Editing a minibinder against an Escallonia DNA binding protein

The target is a DNA binding protein from Escallonia, or possibly one domain of it.

Target sequence: MKRNHLSECVNCGTEERVLIYNVRHRGVFRRLCTTCVLKSHPGSFCPVCFQVYDDDPPPPDKRAICLNCPSISHLSCAAPSPAAGYLCPSCSDPSFSFFNVGRSNKKVKVSDMESVGGGAGREINEDLGKQLVAAAKIALRSINKAAAMAKFDADKRVKEATAARRRAREALAYLVSMEKADDHQQHKVLAGKRVQNPSGHRNNNGPPAAGNGERGEKGSDAQQR

Starting binder sequence: MKITGKHVAEAYYELVDVAESASPPFAIIALKKTLEKLIKRFRKEGISDSSIIFLLKILLEIIEARAGLIENPDEIIEVLEKEIEKLEKELS

Structure prediction before any mutation:
Amino acid sequence: MKRNHLSECVNCGTEERVLIYNVRHRGVFRRLCTTCVLKSHPGSFCPVCFQVYDDDPPPPDKRAICLNCPSISHLSCAAPSPAAGYLCPSCSDPSFSFFNVGRSNKKVKVSDMESVGGGAGREINEDLGKQLVAAAKIALRSINKAAAMAKFDADKRVKEATAARRRAREALAYLVSMEKADDHQQHKVLAGKRVQNPSGHRNNNGPPAAGNGERGEKGSDAQQR
Amino acid sequence: MKITGKHVAEAYYELVDVAESASPPFAIIALKKTLEKLIKRFRKEGISDSSIIFLLKILLEIIEARAGLIENPDEIIEVLEKEIEKLEKELS
């Protein structure tokens, strides 16, 4: 079976033989490499230790916020701040890159005895390993958030449909009861007992009549899942 | 020799592909065989067992972080955990 999961990052074009993550970002699914996942989700992780924040970042007394970007570091991970305030590693060093495995954006020198078959990249150390895991956690969290929002929207639509069906049933039951009352009044009128107004209830052309005639619906609503 | 991003990606995708292809009763067996082949390949490349353990621990965390997106994630986790345990015992 030839199944190729290796593909390019849609942001930077990083090719085969690196992990590519499915990310839901701003309502769109994207395929991103580790570098681009981390770059596009500042504030979701500590940029010093790469611990991913679950739903809550550290409390205000235990975090350091970068002056120049939305990243949030643990206070204990932040280097002593200069008087001007805290800058995260990315903002304090222009040459910084997340997941820097030696994707040489420089030329390609003629020969490189270390490089067999090209582009082998550097050794993965503990820090780079943490970055791989952080990107995976961020990507999954984005998918889970999107799924939860979709489920919430679906449940809302089911409730709206159930309420509409209930209103339609009530309107039909009311019409049936009015028809029985009209038959009863017609019987009394025919017997000469009492003069009855014609039904003045003809103006319930409202929506109830529309949402109902067909069936197959009442059971399925309970089966939405 | 040292573990690179290429080794991580190869191992990840080979395990995930096997888990996706195998029916659940056979997934554990297929995953064990795939992992054994990966370890043999890494040893032939000169990668130490301590580096292989490091790679497997990274993979375990990645798989756990992506479990909701992967077929048979519990089976992959089980196979990885047992192999890490085995290699750690052999190393000590």

Every structure here, and every gain, loss or tie in binding, is a computed estimate rather than a measurement.

Trial 1. We begin with G5S and E20V, which together are expected to weaken binding compared with the reference, our best design so far and for now the starting binder. Binder G5, in the first helix, only grazes target R17, R122 and I124. Serine there hydrogen-bonds to the backbone of R122 and rests against I124, while binder position 20 makes no lasting contact as either glutamate or valine. The added contacts don't explain the loss, and we cannot assign it to either edit.

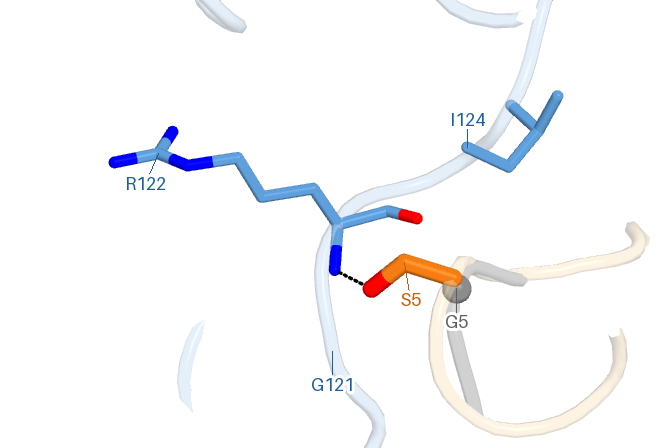
G5S beside target G121, R122 and I124, with the old side chain in gray, the new one in orange and target residues in blue. Dashes in these pictures mark polar contacts in a single prediction; the text follows the consensus of the predictions, so the two can differ.

Trial 2. Relative to the reference, A9P with D17N seems to strongly disfavor complex formation. Proline keeps the alanine's contacts with target R17 and V18, but it lacks a backbone amide hydrogen and may distort the binder's first helix. Further along that helix, D17 touches target R3 and hydrogen-bonds to target H5, and the uncharged asparagine holds on to neither. Either edit could be responsible.

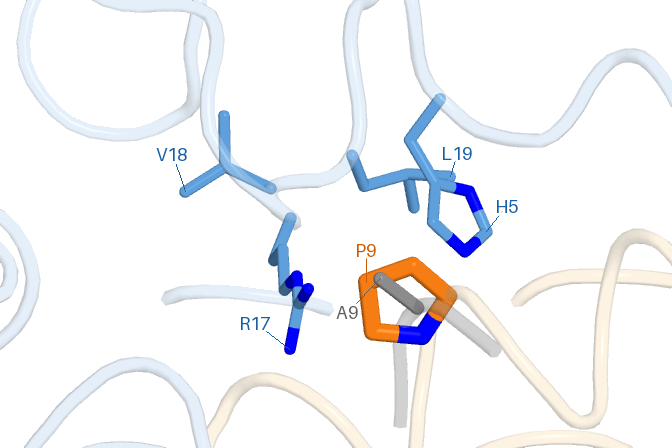
A9P with target H5, R17, V18 and L19.

Trial 3. For this binder, Y12L with E61D is predicted to hinder binding. Binder position 12 still meets target L19, and position 61, in the third helix, still meets target V133. Both new side chains are smaller and may cover these hydrophobic residues less well, but the unchanged partners leave the cause open.

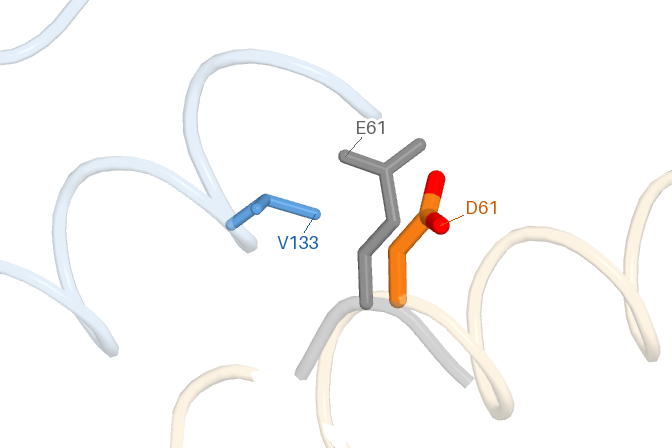
E61D with target V133.

Trial 4. With A9Q and A65H, the computed affinity for the target increases. Where binder A9 simply lies against target R17 and V18, glutamine hydrogen-bonds to their backbones, a good use of an amide side chain beside a loop. Histidine at 65 keeps the contacts with A136 and K137 on a target helix and extends to L140. Elsewhere, binder T4 meets target G121 and the backbone of binder G5 bonds to target A120 and R122, although binder V8 leaves target L132. Either edit may contribute, and both carry forward into the new reference.

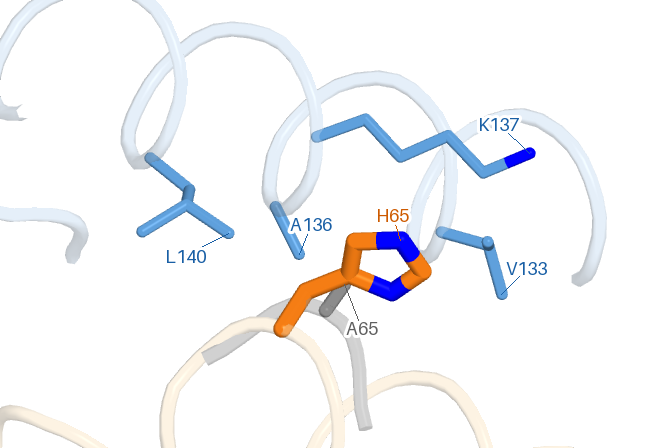
A65H with target V133, A136, K137 and L140.

Trial 5. Per the model, binding after G5I moves sharply downward from the reference. Isoleucine contacts target L19, R122 and I124 and keeps the backbone hydrogen bond to R122, but the one to A120 disappears and the binder shifts. Despite some new contacts elsewhere, binder V8 comes away from target V18, binder Q9 loses its bond to that residue, and binder Y12 leaves target L19. Glycine probably allows a close approach that a branched side chain obstructs.

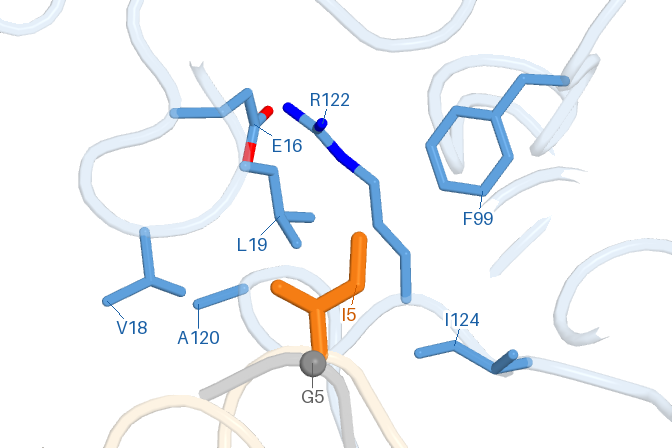
G5I with target E16, V18, L19, F99, A120, R122 and I124.

Trial 6. Against the target, the variant with V8E and E20D is predicted to perform far worse than the reference. It has no reliably modelled placement, so we cannot read its contacts. In the reference, binder V8 sits against target V18, and position 20 has no stable partner. A charge in that hydrophobic contact is a plausible cause, though the edits are not tested apart.

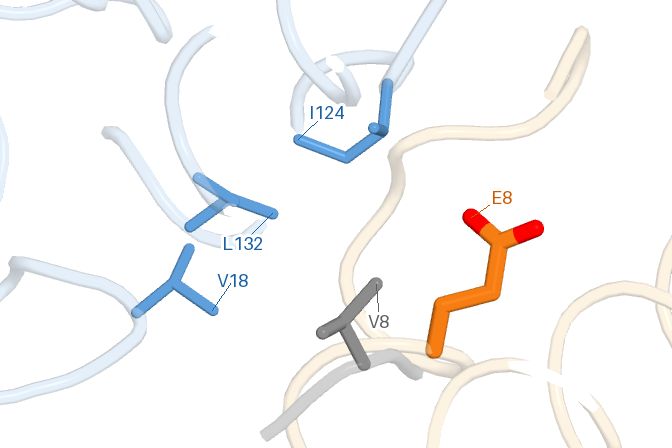
V8E laid onto the reference's pose, with target V18, I124 and L132.

Trial 7. G5Y is expected to weaken binding greatly. The tyrosine touches target V18, F99, V101, A120, I124 and L132, hydrogen-bonds to the backbone of L19, and preserves the backbone bonds to A120 and R122. Yet binder V8 again loses target V18, and binder Q9 loses its bond to it, even as binder Y13 gains one. The ring seems to win its contacts at its neighbors' expense, so a busier residue need not make a better interface.

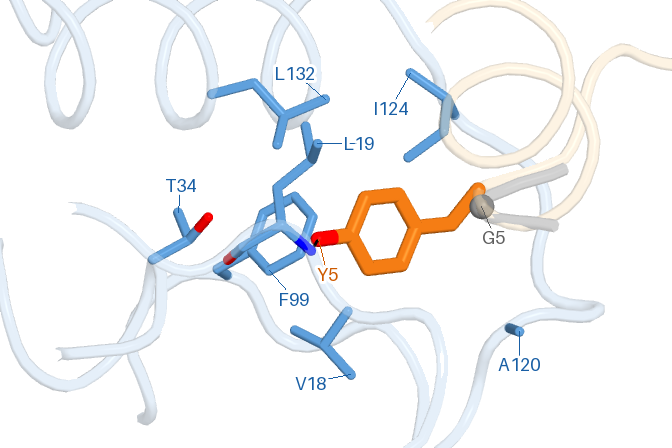
G5Y with target V18, L19, T34, F99, A120, I124 and L132.

Trial 8. Relative to the reference, G5V with E20Q seems to disfavor the complex by a wide margin. Valine touches target I124 and keeps the backbone bond to R122 but not to A120, while binder position 20 still has no regular partner. The binder shifts, and its V8, Q9 and Y12 suffer the same losses as with isoleucine. That resemblance points to crowding at position 5, without excluding a part for E20Q.

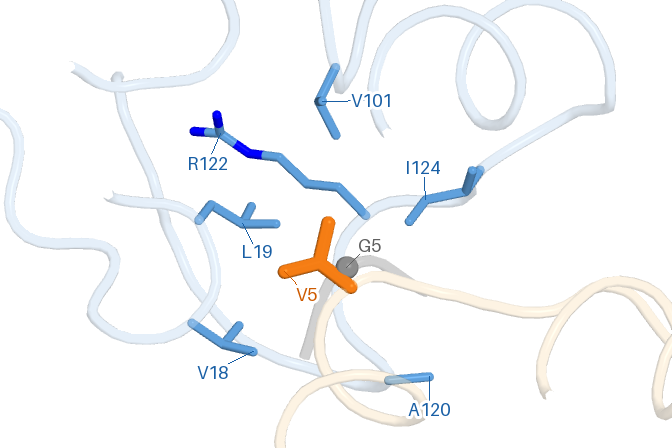
G5V with target V18, L19, V101, A120, R122 and I124.

Trial 9. For this binder, K6M with Q9I is predicted to hinder binding severely. Binder K6 lies against target A120 and bonds to it backbone to backbone, whereas methionine makes no persistent contact. Isoleucine at 9 still touches target V18, but its side chain cannot reproduce glutamine's hydrogen bonds to R17 and V18. The binder moves toward contacts with target L132, and its T4 and G5 let go of target G121 and A120, respectively. Together the edits appear to loosen the hold on these target loops.

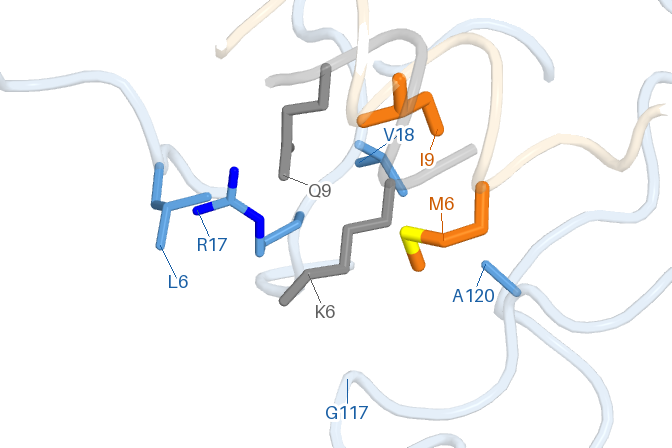
Q9I and K6M with target L6, R17, V18, G117 and A120.

Trial 10. With F54H and R66V, the modelled affinity decreases. Both lie in the binder's third helix, where F54 covers target I124, N125 and E126. The smaller, more polar histidine trades that coverage for a hydrogen bond to the I124 backbone. Valine at 66 gives up arginine's bond to the backbone of target I20 and hardly reaches A136. Binder Y13 picks up a bond to I20, but binder T4 and G5 lose contacts along target residues 120 to 122. Reduced packing is a reasonable guess, with neither edit isolated.

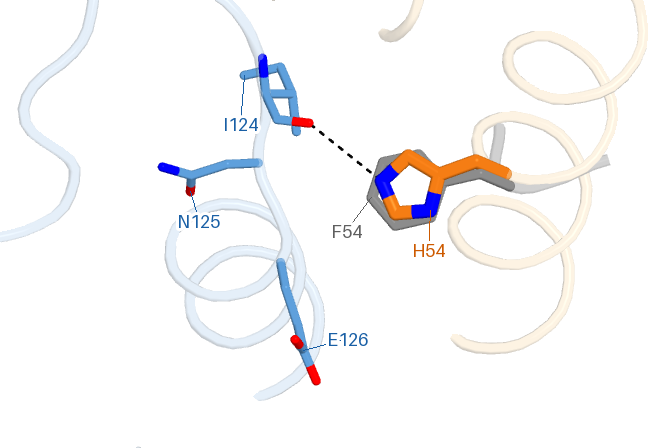
F54H with target I124, N125 and E126.

Trial 11. Per the model, E61M sends binding steeply downward. Methionine touches target V133 just as glutamate does, while far away, binder G5 and K6 lose their backbone bonds to target A120. The local contacts don't explain this. Since aspartate here also belongs to a poorer variant, glutamate's length and charge may both matter.

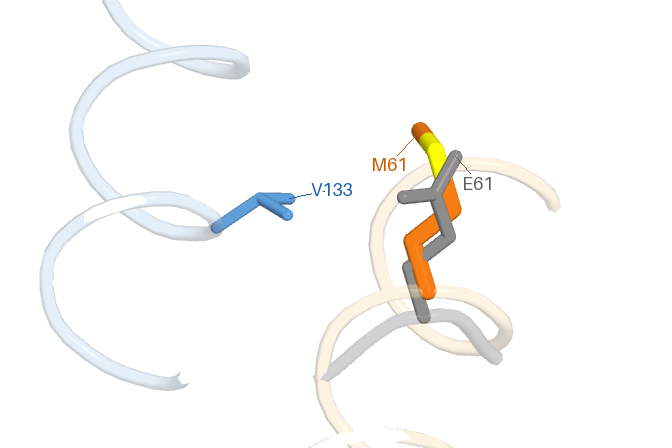
E61M with target V133.

Trial 12. Against the target, the R66L variant is predicted to perform better than the reference. Leucine gives up arginine's hydrogen bond to the backbone of target I20 and settles against A136. Binder Y13 now bonds to I20, binder I62 reaches target L132, and binder L69 takes over target L140 from H65. This spot seems to suit a hydrophobic side chain with enough reach, which the valine of trial 10 may lack. R66L joins the reference.

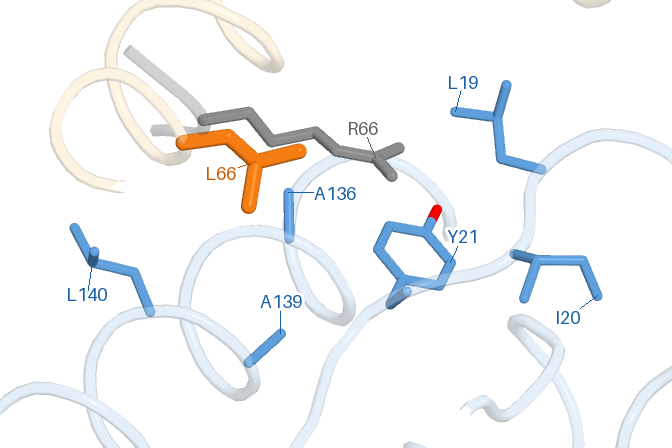
R66L with target L19, I20, Y21, A136, A139 and L140.

Trial 13. T4M with G5E is expected to weaken binding substantially. In the binder's opening loop, methionine contacts target R122 and E123, where threonine contacts G121 and R122. Glutamate at 5 loses the backbone bonds to target A120 and R122 and puts a charge among hydrophobic V18, F99 and I124. Binder V8 once more leaves target V18, and binder I62 leaves target L19. This fits the idea that position 5 has little room, though T4M may share the cost.

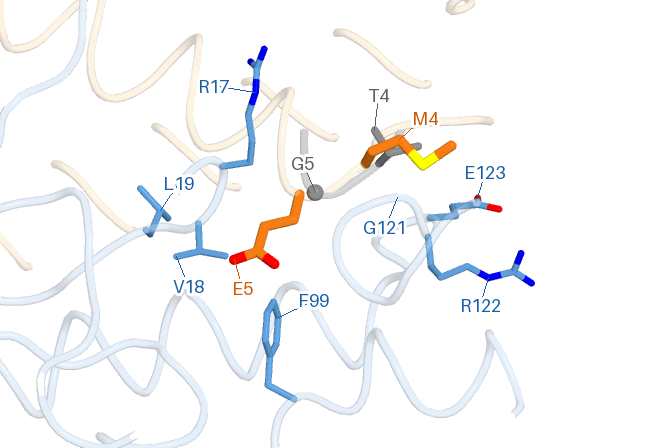
G5E and T4M with target R17, V18, L19, F99, G121, R122 and E123.

Trial 14. Relative to the reference, Y13F with H65E seems to leave complex formation about the same. Lacking the hydroxyl, binder F13 loses the hydrogen bond to target I20, but its ring stays on L19 and touches H5 in place of R3. Glutamate at 65 keeps the contacts with target A136 and K137. Both positions may be tolerant, or the effects may cancel, and neither edit is kept.

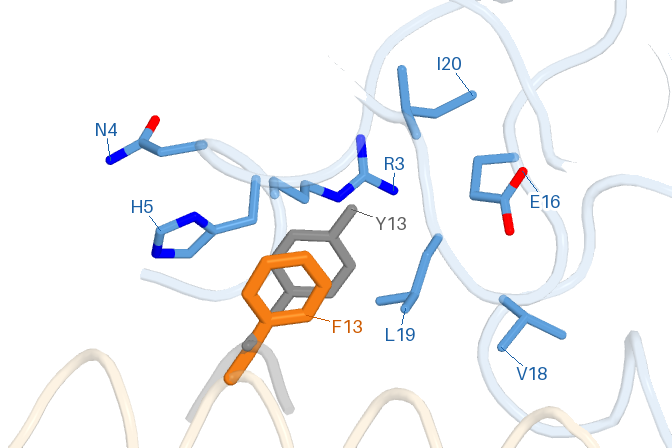
Y13F with target R3, N4, H5, E16, V18, L19 and I20.

Trial 15. For this binder, I58Y with H65F is predicted to be roughly binding-neutral. Tyrosine at 58 keeps target G129 and adds V133. Phenylalanine at 65 adds target V133 and L140 to A136 and K137, while binder L69 loses L140. The larger rings may partly redistribute contact along the target helix rather than improve it, and the reference stays as it is.

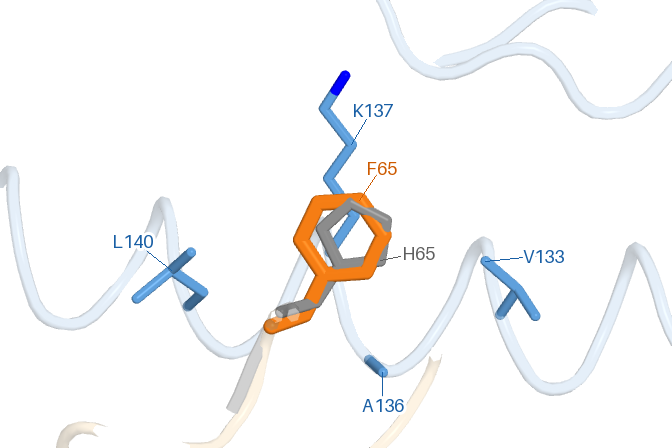
H65F with target V133, A136, K137 and L140.

Trial 16. With E20S and L66Y, the predicted affinity increases. Tyrosine keeps leucine's contact with target A136, extends to A139 and Y21, and hydrogen-bonds to the backbone of N22, though binder H65 loses A136. Its ring and hydroxyl thus link a target helix to a target strand. Binder position 20 has no sustained contact before or after, so tyrosine is the likelier contributor, but no variant separates them. Both edits are kept.

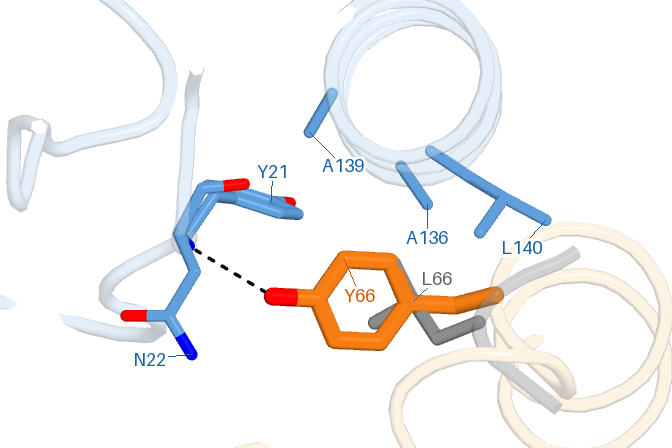
L66Y with target Y21, N22, A136, A139 and L140.

This is the best design overall. It carries A9Q, E20S, A65H and R66Y relative to the start, and is predicted to bind far better, with a confidently modelled interface.

Final binder sequence: MKITGKHVQEAYYELVDVASSASPPFAIIALKKTLEKLIKRFRKEGISDSSIIFLLKILLEIIEHYAGLIENPDEIIEVLEKEIEKLEKELS

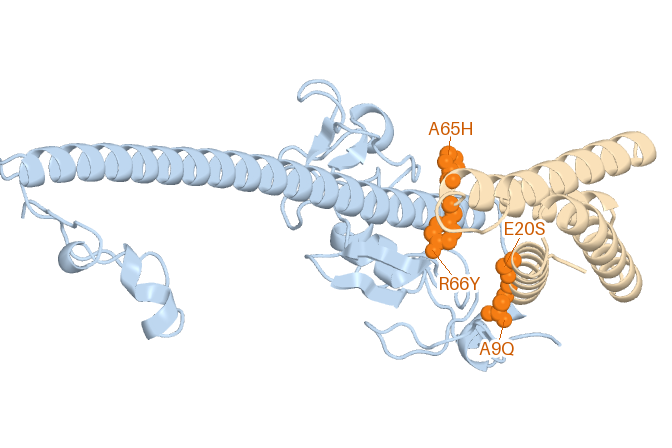
The whole final complex, with the target in pale blue, the binder in pale orange and the side chains that differ from the start as orange spheres.

So what does this target want? The predictions favor a close backbone fit between binder residues 3 to 6 and the target loop region from A120 to I124, with glycine at binder position 5. Along the first helix, they favor a small hydrophobic residue at 8 against target V18, glutamine at 9 to bond to the backbone of R17 and V18, and aromatic rings at 12 and 13 against L19. The preferences at 8, 9, 12 and 13 rest on paired edits and are less certain.

On the third helix, the predictions favor glutamate at 61 beside target V133 and a sizeable hydrophobic side chain at 66, with tyrosine in the best design reaching Y21 and N22. Phenylalanine at 54 appears worth keeping, and binder I62 and L69 supply hydrophobic contact along the target helix, while 58 and 65 look more forgiving. The predictions argue against added bulk at 5, methionine at 61 and, more tentatively, charge at 8 or proline at 9. Above all, they favor new contacts that leave the hold on the target's loops intact.